# Side-chain swaps in a minibinder against Q553D3

The target is the protein with UniProt accession Q553D3, possibly just one domain of it.

Target sequence: NRFKSVNELYSTELSYLNSLLILRDFYFIPMEVEARVTKLFKSEEINKVFSNLKSILQISTEITHLLEERLSVSPVKIGDIFVKFAPIFKIYVEYVNNFDKVAPQLKAMTENPQSKKFFSEQRNKSRVATDINSLLIMPVQRCPRYELLLREILKHTQEDHVEFKNIKSAYESIKDINKYINDR

Starting binder sequence: GTYKLVETTVDGIRVEVTYDGNRLFIVITVEGLTPEEAKEIAERLKELAEELAKKLGLEVYIMVEILNGRVHIFVMVEGDSPEKLREFAERVIEEARKLAEKLGK

Co-folded model of the target and the binder:
Amino acid sequence: NRFKSVNELYSTELSYLNSLLILRDFYFIPMEVEARVTKLFKSEEINKVFSNLKSILQISTEITHLLEERLSVSPVKIGDIFVKFAPIFKIYVEYVNNFDKVAPQLKAMTENPQSKKFFSEQRNKSRVATDINSLLIMPVQRCPRYELLLREILKHTQEDHVEFKNIKSAYESIKDINKYINDR
Amino acid sequence: GTYKLVETTVDGIRVEVTYDGNRLFIVITVEGLTPEEAKEIAERLKELAEELAKKLGLEVYIMVEILNGRVHIFVMVEGDSPEKLREFAERVIEEARKLAEKLGK
Repeated sequence: NRFKSVNELYSTELSYLNSLLILRDFYFIPMEVEARVTKLFKSEEINKVFSNLKSILQISTEITHLLEERLSVSPVKIGDIFVKFAPIFKIYVEYVNNFDKVAPQLKAMTENPQSKKFFSEQRNKSRVATDINSLLIMPVQRCPRYELLLREILKHTQEDHVEFKNIKSAYESIKDINKYINDR
Repeated sequence: GTYKLVETTVDGIRVEVTYDGNRLFIVITVEGLTPEEAKEIAERLKELAEELAKKLGLEVYIMVEILNGRVHIFVMVEGDSPEKLREFAERVIEEARKLAEKLGK
């Protein structure tokens, strides 16, 4: 059961990273190209939609890398990763606080038929059925999910396990960060 | 504008730089090291990054991973001055290159 819960943390991080990459490669970057080439979008509109997505993507990339390295070594130790990243997760406040503005911004942009066509075409190119709104909410949901995943790992980690102290510390640190994000 | 990937590969040294507004990320990977070399490089770069961030008035977060003769260093630095962020990146990368060169890399 501990093995399954640690693998769920990793597999969901990889899925989350893939979703962030889709946002970057099929939406953010192409929208910046259109802003420069066709003027279909303004930089201000793009920045309002994506906020600090690039920072969040970089953090998930690093967490994924570290998890992959740790899963290749016995015994598996991952709690310290989250203890160390907890202070950095405060950047999620910017994304979460901006999120109320994202749906109205996208709605305003898609009143233009050319923009609506652009989003449809990029969705088709991505070969993912998930629309951009469903992708953009994922960072809002990720830190709360880290807390639940770490709680589940802690539940399956015996007190005499080498990782018990680190997993407990990770859980408490993420819980504190989620409170910080929620209070802001 | 905000994605800049600088990748330098010289005999097992990889440096990636990403810029996002007032944040800069530097990822340095050095391979082919003895355990003592890995520890020395990790300590020297961490100390340099912390001292330089303090000197430039930047906030820095550093994580170091040492595994099987490889050092992986993740640096996030924040500040209001793009010029100081750029100076930080250039000096950290230069020092990484000098340390690797000193060890025959």

Every structure and outcome here reflects a computational model's view of the interface rather than a laboratory measurement.

## Strands 3 and 4 along the target's E62–R70 stretch

Round 1. Carrying E65W/H72Q, the binder is predicted to hold the target far more weakly than the starting design, the initial incumbent. In that design, binder E65 on strand 3 rests against target L66 and forms a salt bridge with target R70, while binder H72 on strand 4 hydrogen-bonds to target E62 and touches target H65. The variant cannot be placed reliably. Losing the charge pair is a plausible cause, but the two swaps cannot be separated here.

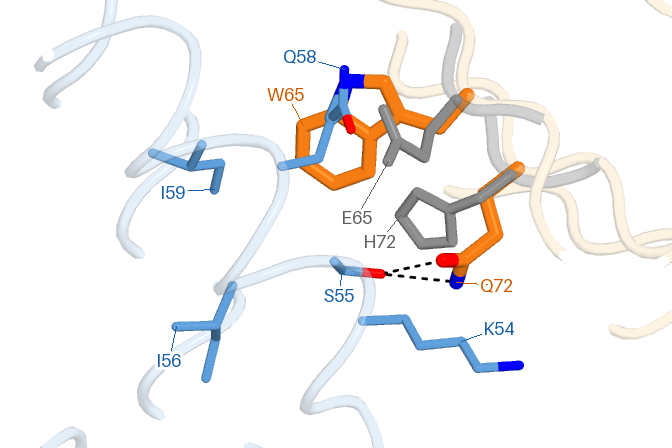
E65W/H72Q near target K54, S55, I56, Q58 and I59, with the old binder laid onto the new pose, old side chains in gray, new ones in orange and target residues in blue. Dashes in these pictures mark polar contacts in a single prediction; some don't hold up in repeat predictions, and the text doesn't count them.

Round 2. The annotation for E65M is a large drop in predicted affinity. Methionine could in principle still lie against target L66, but it has no charge to pair with target R70, and no dependable pose emerges. This single swap suggests that the binder needs the carboxylate at position 65.

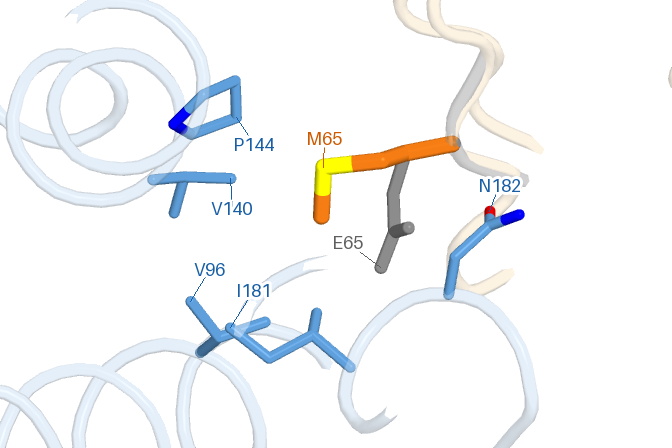
E65M, with the old binder overlaid on the new pose, beside target V96, V140, P144, I181 and N182.

Round 3. With H72R/F74A, the binder is expected to bind far less readily. The incumbent's F74, on strand 4, lies against target E62 and F85, and its H72 also meets E62. After the swaps, the binding position is uncertain. Trimming a ring to a methyl group probably leaves a hollow, although this round does not isolate that change.

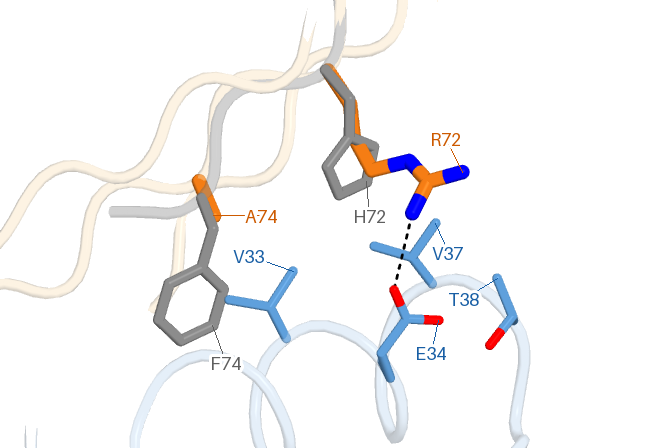
H72R/F74A, with the old binder overlaid on the new pose, beside target V33, E34, V37 and T38.

Round 4. Under R70Q, modelled binding is worse, and the starting design remains the incumbent. The binder's own R70, on strand 4, forms a salt bridge with target E69, whereas the shorter, neutral glutamine finds no lasting partner. Elsewhere, binder K4 comes near the like-charged target R24, binder Y3 leaves target K54, and binder M63 reaches target I81. The missing salt bridge is the simplest explanation.

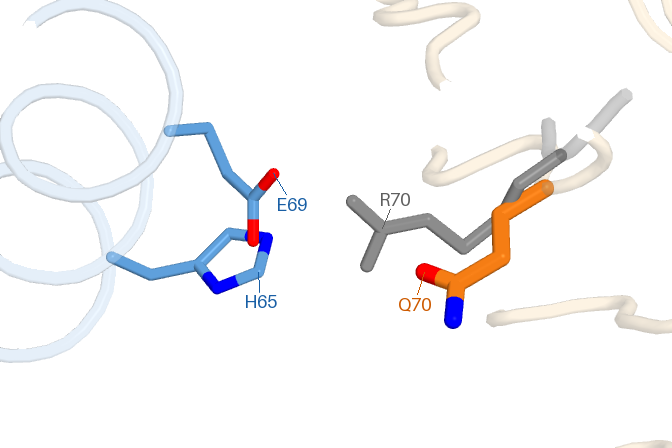
Binder swap R70Q with target H65 and E69.

Round 5. Carrying M63F/H72R, the binder forms a far stronger predicted interaction and becomes the incumbent. On strand 3, F63 keeps methionine's contacts with target L66, K84 and F85 and adds I81. Binder R72 replaces histidine's hydrogen bond to target E62 with a salt bridge and still leans on target H65. Binder M76 also picks up target I91. A ring plausibly fills the largely hydrophobic patch better, and a positive charge suits the glutamate, but neither swap can claim the gain alone.

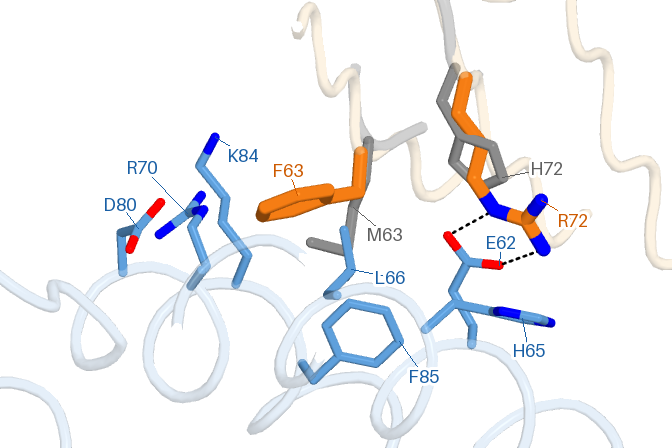
M63F/H72R among target E62, H65, L66, R70, D80, K84 and F85.

## The hydrophobic patch around target F85 and I88

Round 6. F63K is annotated as strongly affinity-reducing in the prediction. The ring that sits among target L66, I81, K84 and F85 gives way to a flexible, charged chain, and the model settles on no clear complex. Burying lysine among nonpolar groups, close to the target's own K84, is likely to be costly.

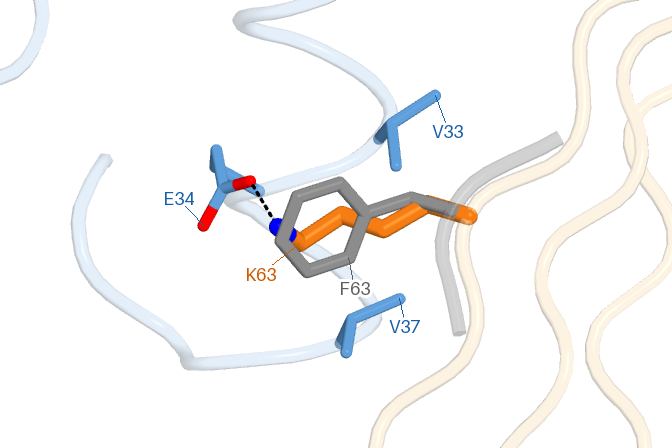
F63K, with the old binder superimposed on the new pose, near target V33, E34 and V37.

Round 7. Given F63M/F74Y, the binder is predicted to engage the target far less readily. It docks differently: binder M63 now meets target S55, Q58, I59, I88 and I91, and position 74 moves from target E62 and F85 to I88 and I91. Methionine at 63 supports the original pose in the starting design, so the added hydroxyl at 74 may fit poorly, though both swaps could contribute.

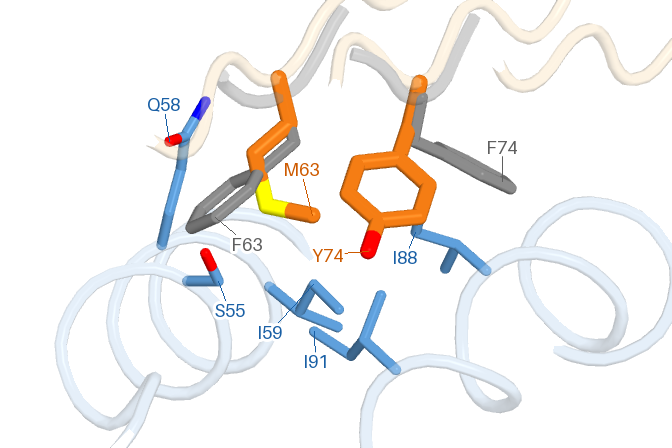
F63M/F74Y, with the old binder superimposed on the new pose, near target S55, Q58, I59, I88 and I91.

Round 8. Under M76I, computed binding is far worse. Binder M76, on strand 4, spans target I88 and I91, while isoleucine reaches only I88. The pose shifts, and despite some new contacts along strand 3, binder D20 loses its hold on target K54 and the S55 backbone, and binder R23 loses its salt bridge with target E94. Hydrophobicity alone seems insufficient here, as a shorter, branched side chain may seat the whole sheet differently.

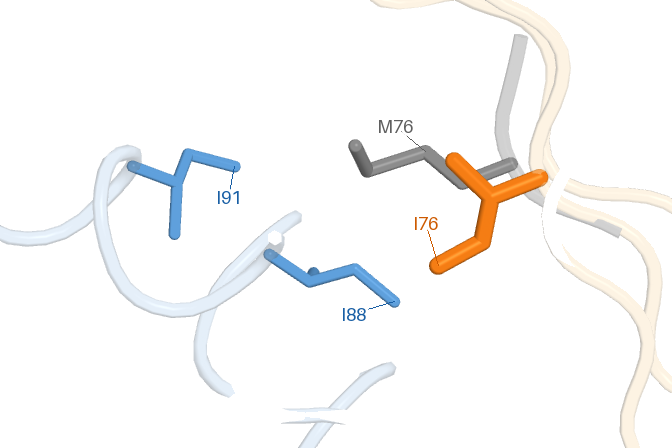
M76I with target I88 and I91.

Round 9. The annotation for Y61F is a gain in predicted affinity, and the swap joins the incumbent. Binder Y61, on strand 3, lies against target P87, I88 and K90 and hydrogen-bonds to K90. Without its hydroxyl, the ring keeps I88 and settles against target K84 and F85. Better nonpolar packing apparently outweighs the loss of that hydrogen bond, of the salt bridge from binder E78 to target K90, and of the contact between binder M76 and target I91.

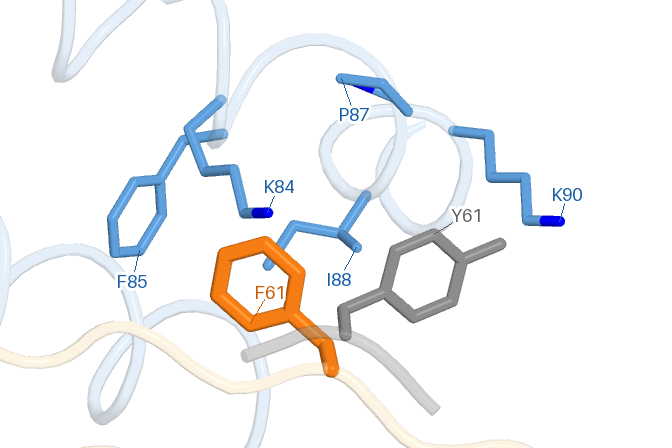
Y61F among target K84, F85, P87, I88 and K90.

## The N-terminal region and the sheet's contact face

Round 10. Carrying D20Q/E65W, the binder makes a far weaker modelled interaction than the incumbent. On strand 1, D20 touches target K54 and hydrogen-bonds to S55, and glutamine keeps these contacts while extending to target N52 and the backbone of S51 and K54. Binder W65 spreads over target L66, R70, D80, I81, K84 and F85, but the salt bridge is gone, and binder F61 slips off target K84 and F85. Wider contact does not rescue the design. The result fits a need for negative charge at 65, and leaves the effect of D20Q unresolved.

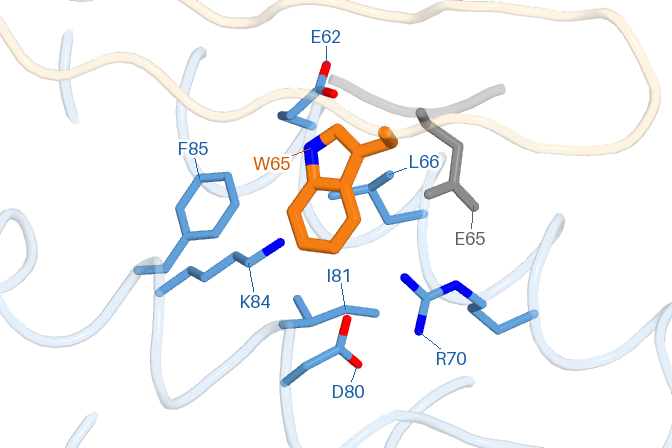
E65W among target E62, L66, R70, D80, I81, K84 and F85.

Round 11. With T2A/L67H, the binder is expected to bind about as before, so neither swap is kept. In the N-terminal loop, T2 only grazes target K54, whereas A2 and its neighbour G1 hydrogen-bond to it through their backbones. On strand 3, H67 rests on target E69 just as leucine does. Binder R23 trades its salt bridge with target E94 for a hydrogen bond to target S55, so gains and losses may cancel.

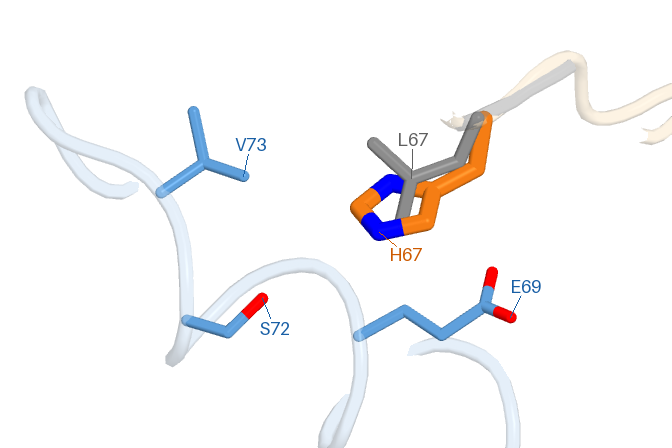
L67H with target E69, S72 and V73.

Round 12. Under T2N/F25Q, predicted binding is far worse. The incumbent's F25, on strand 2, covers target S55 and Q58. The variant adopts another pose, with Q25 on target P87 and position 2 brushing target S173 instead of K54. Since position 2 makes so little contact, losing the broad ring at 25 is the likelier cause, though it is not tested alone.

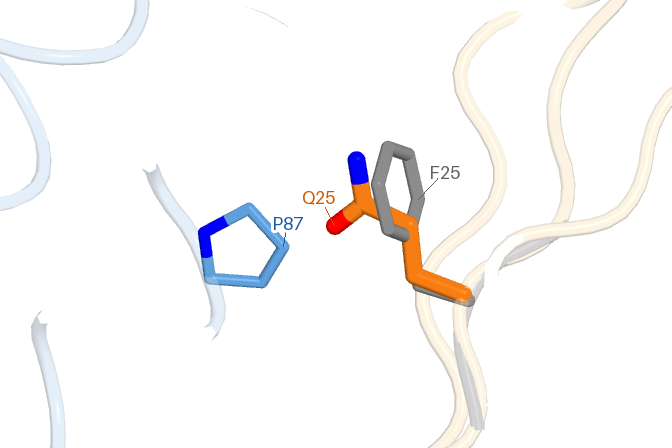
F25Q, with the old binder laid onto the new pose, next to target P87.

Round 13. Carrying T2S/L67F, the binder forms a slightly stronger predicted interaction and takes over as incumbent. Binder S2 gives up threonine's faint contact with target K54. Binder F67 keeps leucine's contact with target E69 and extends to V73, while binder F74 gains target I59. The ring's reach to a nonpolar neighbour could explain the small gain, but the swaps arrive together.

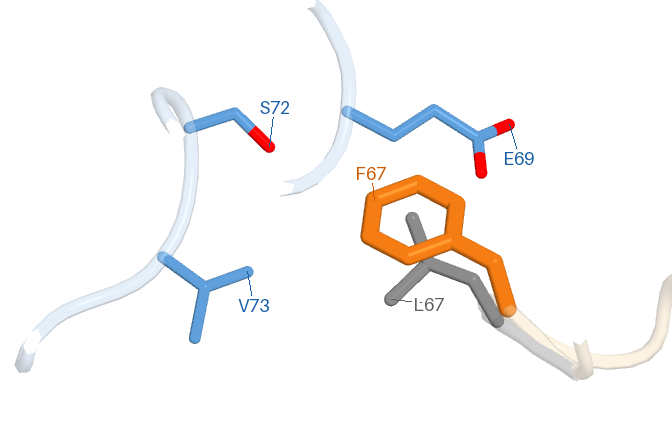
L67F with target E69, S72 and V73.

Round 14. F67R/F74N is annotated as sharply reducing predicted affinity, and the incumbent stands. The swaps remove the ring lying on target E69 and V73 and the ring lying on target I59, E62 and F85, and no trustworthy pose remains. Polar replacements probably cannot supply that packing, although the share due to each is unknown.

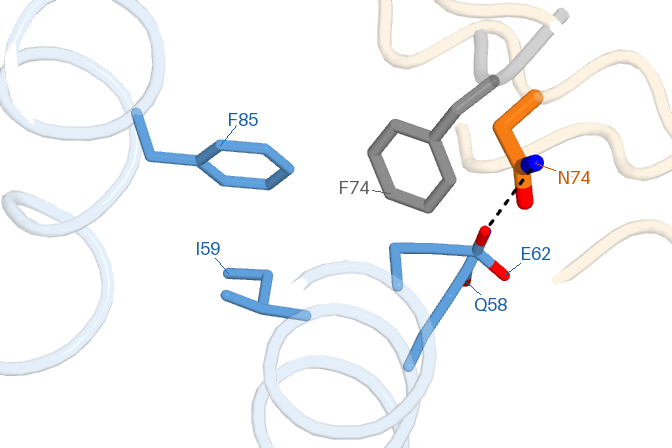
F74N with target Q58, I59, E62 and F85.

## The interface as a whole

The best design is the round 13 variant, which differs from the start by T2S/Y61F/M63F/L67F/H72R. It is predicted to bind far better than the start, through a confidently modelled interface.

Final binder sequence: GSYKLVETTVDGIRVEVTYDGNRLFIVITVEGLTPEEAKEIAERLKELAEELAKKLGLEVFIFVEIFNGRVRIFVMVEGDSPEKLREFAERVIEEARKLAEKLGK

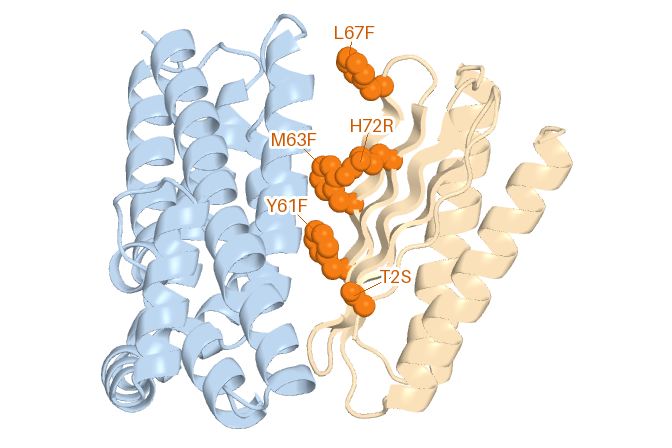
The final complex, with the target in pale blue, the binder in pale orange and side chains that differ from the start as orange spheres.

The predictions favor a binder sheet with a nonpolar, largely aromatic center. Binder F61, F63 and F74 surround target F85 and together cover I59, L66, I81 and I88, while the unbranched binder M76 also rests on I88. At the flanks, binder F25 covers target S55 and Q58, and binder F67 reaches target V73, perhaps for a small benefit.

Around that center, they favor complementary charges: binder E65 with target R70, binder R70 with target E69, and binder R72 with target E62. The best design also retains binder D20 against target S55 and binder R23 against target E94, though neither is tested alone. Binder position 2 appears tolerant of small residues.

Single swaps argue against neutralizing binder position 65 or 70, placing lysine at 63, using isoleucine at 76, or keeping the hydroxyl at 61. Paired swaps also caution, less directly, against replacing F25 or F74. In these models, extra contacts count for little when they come at the expense of a charge pair or the seating of the hydrophobic center.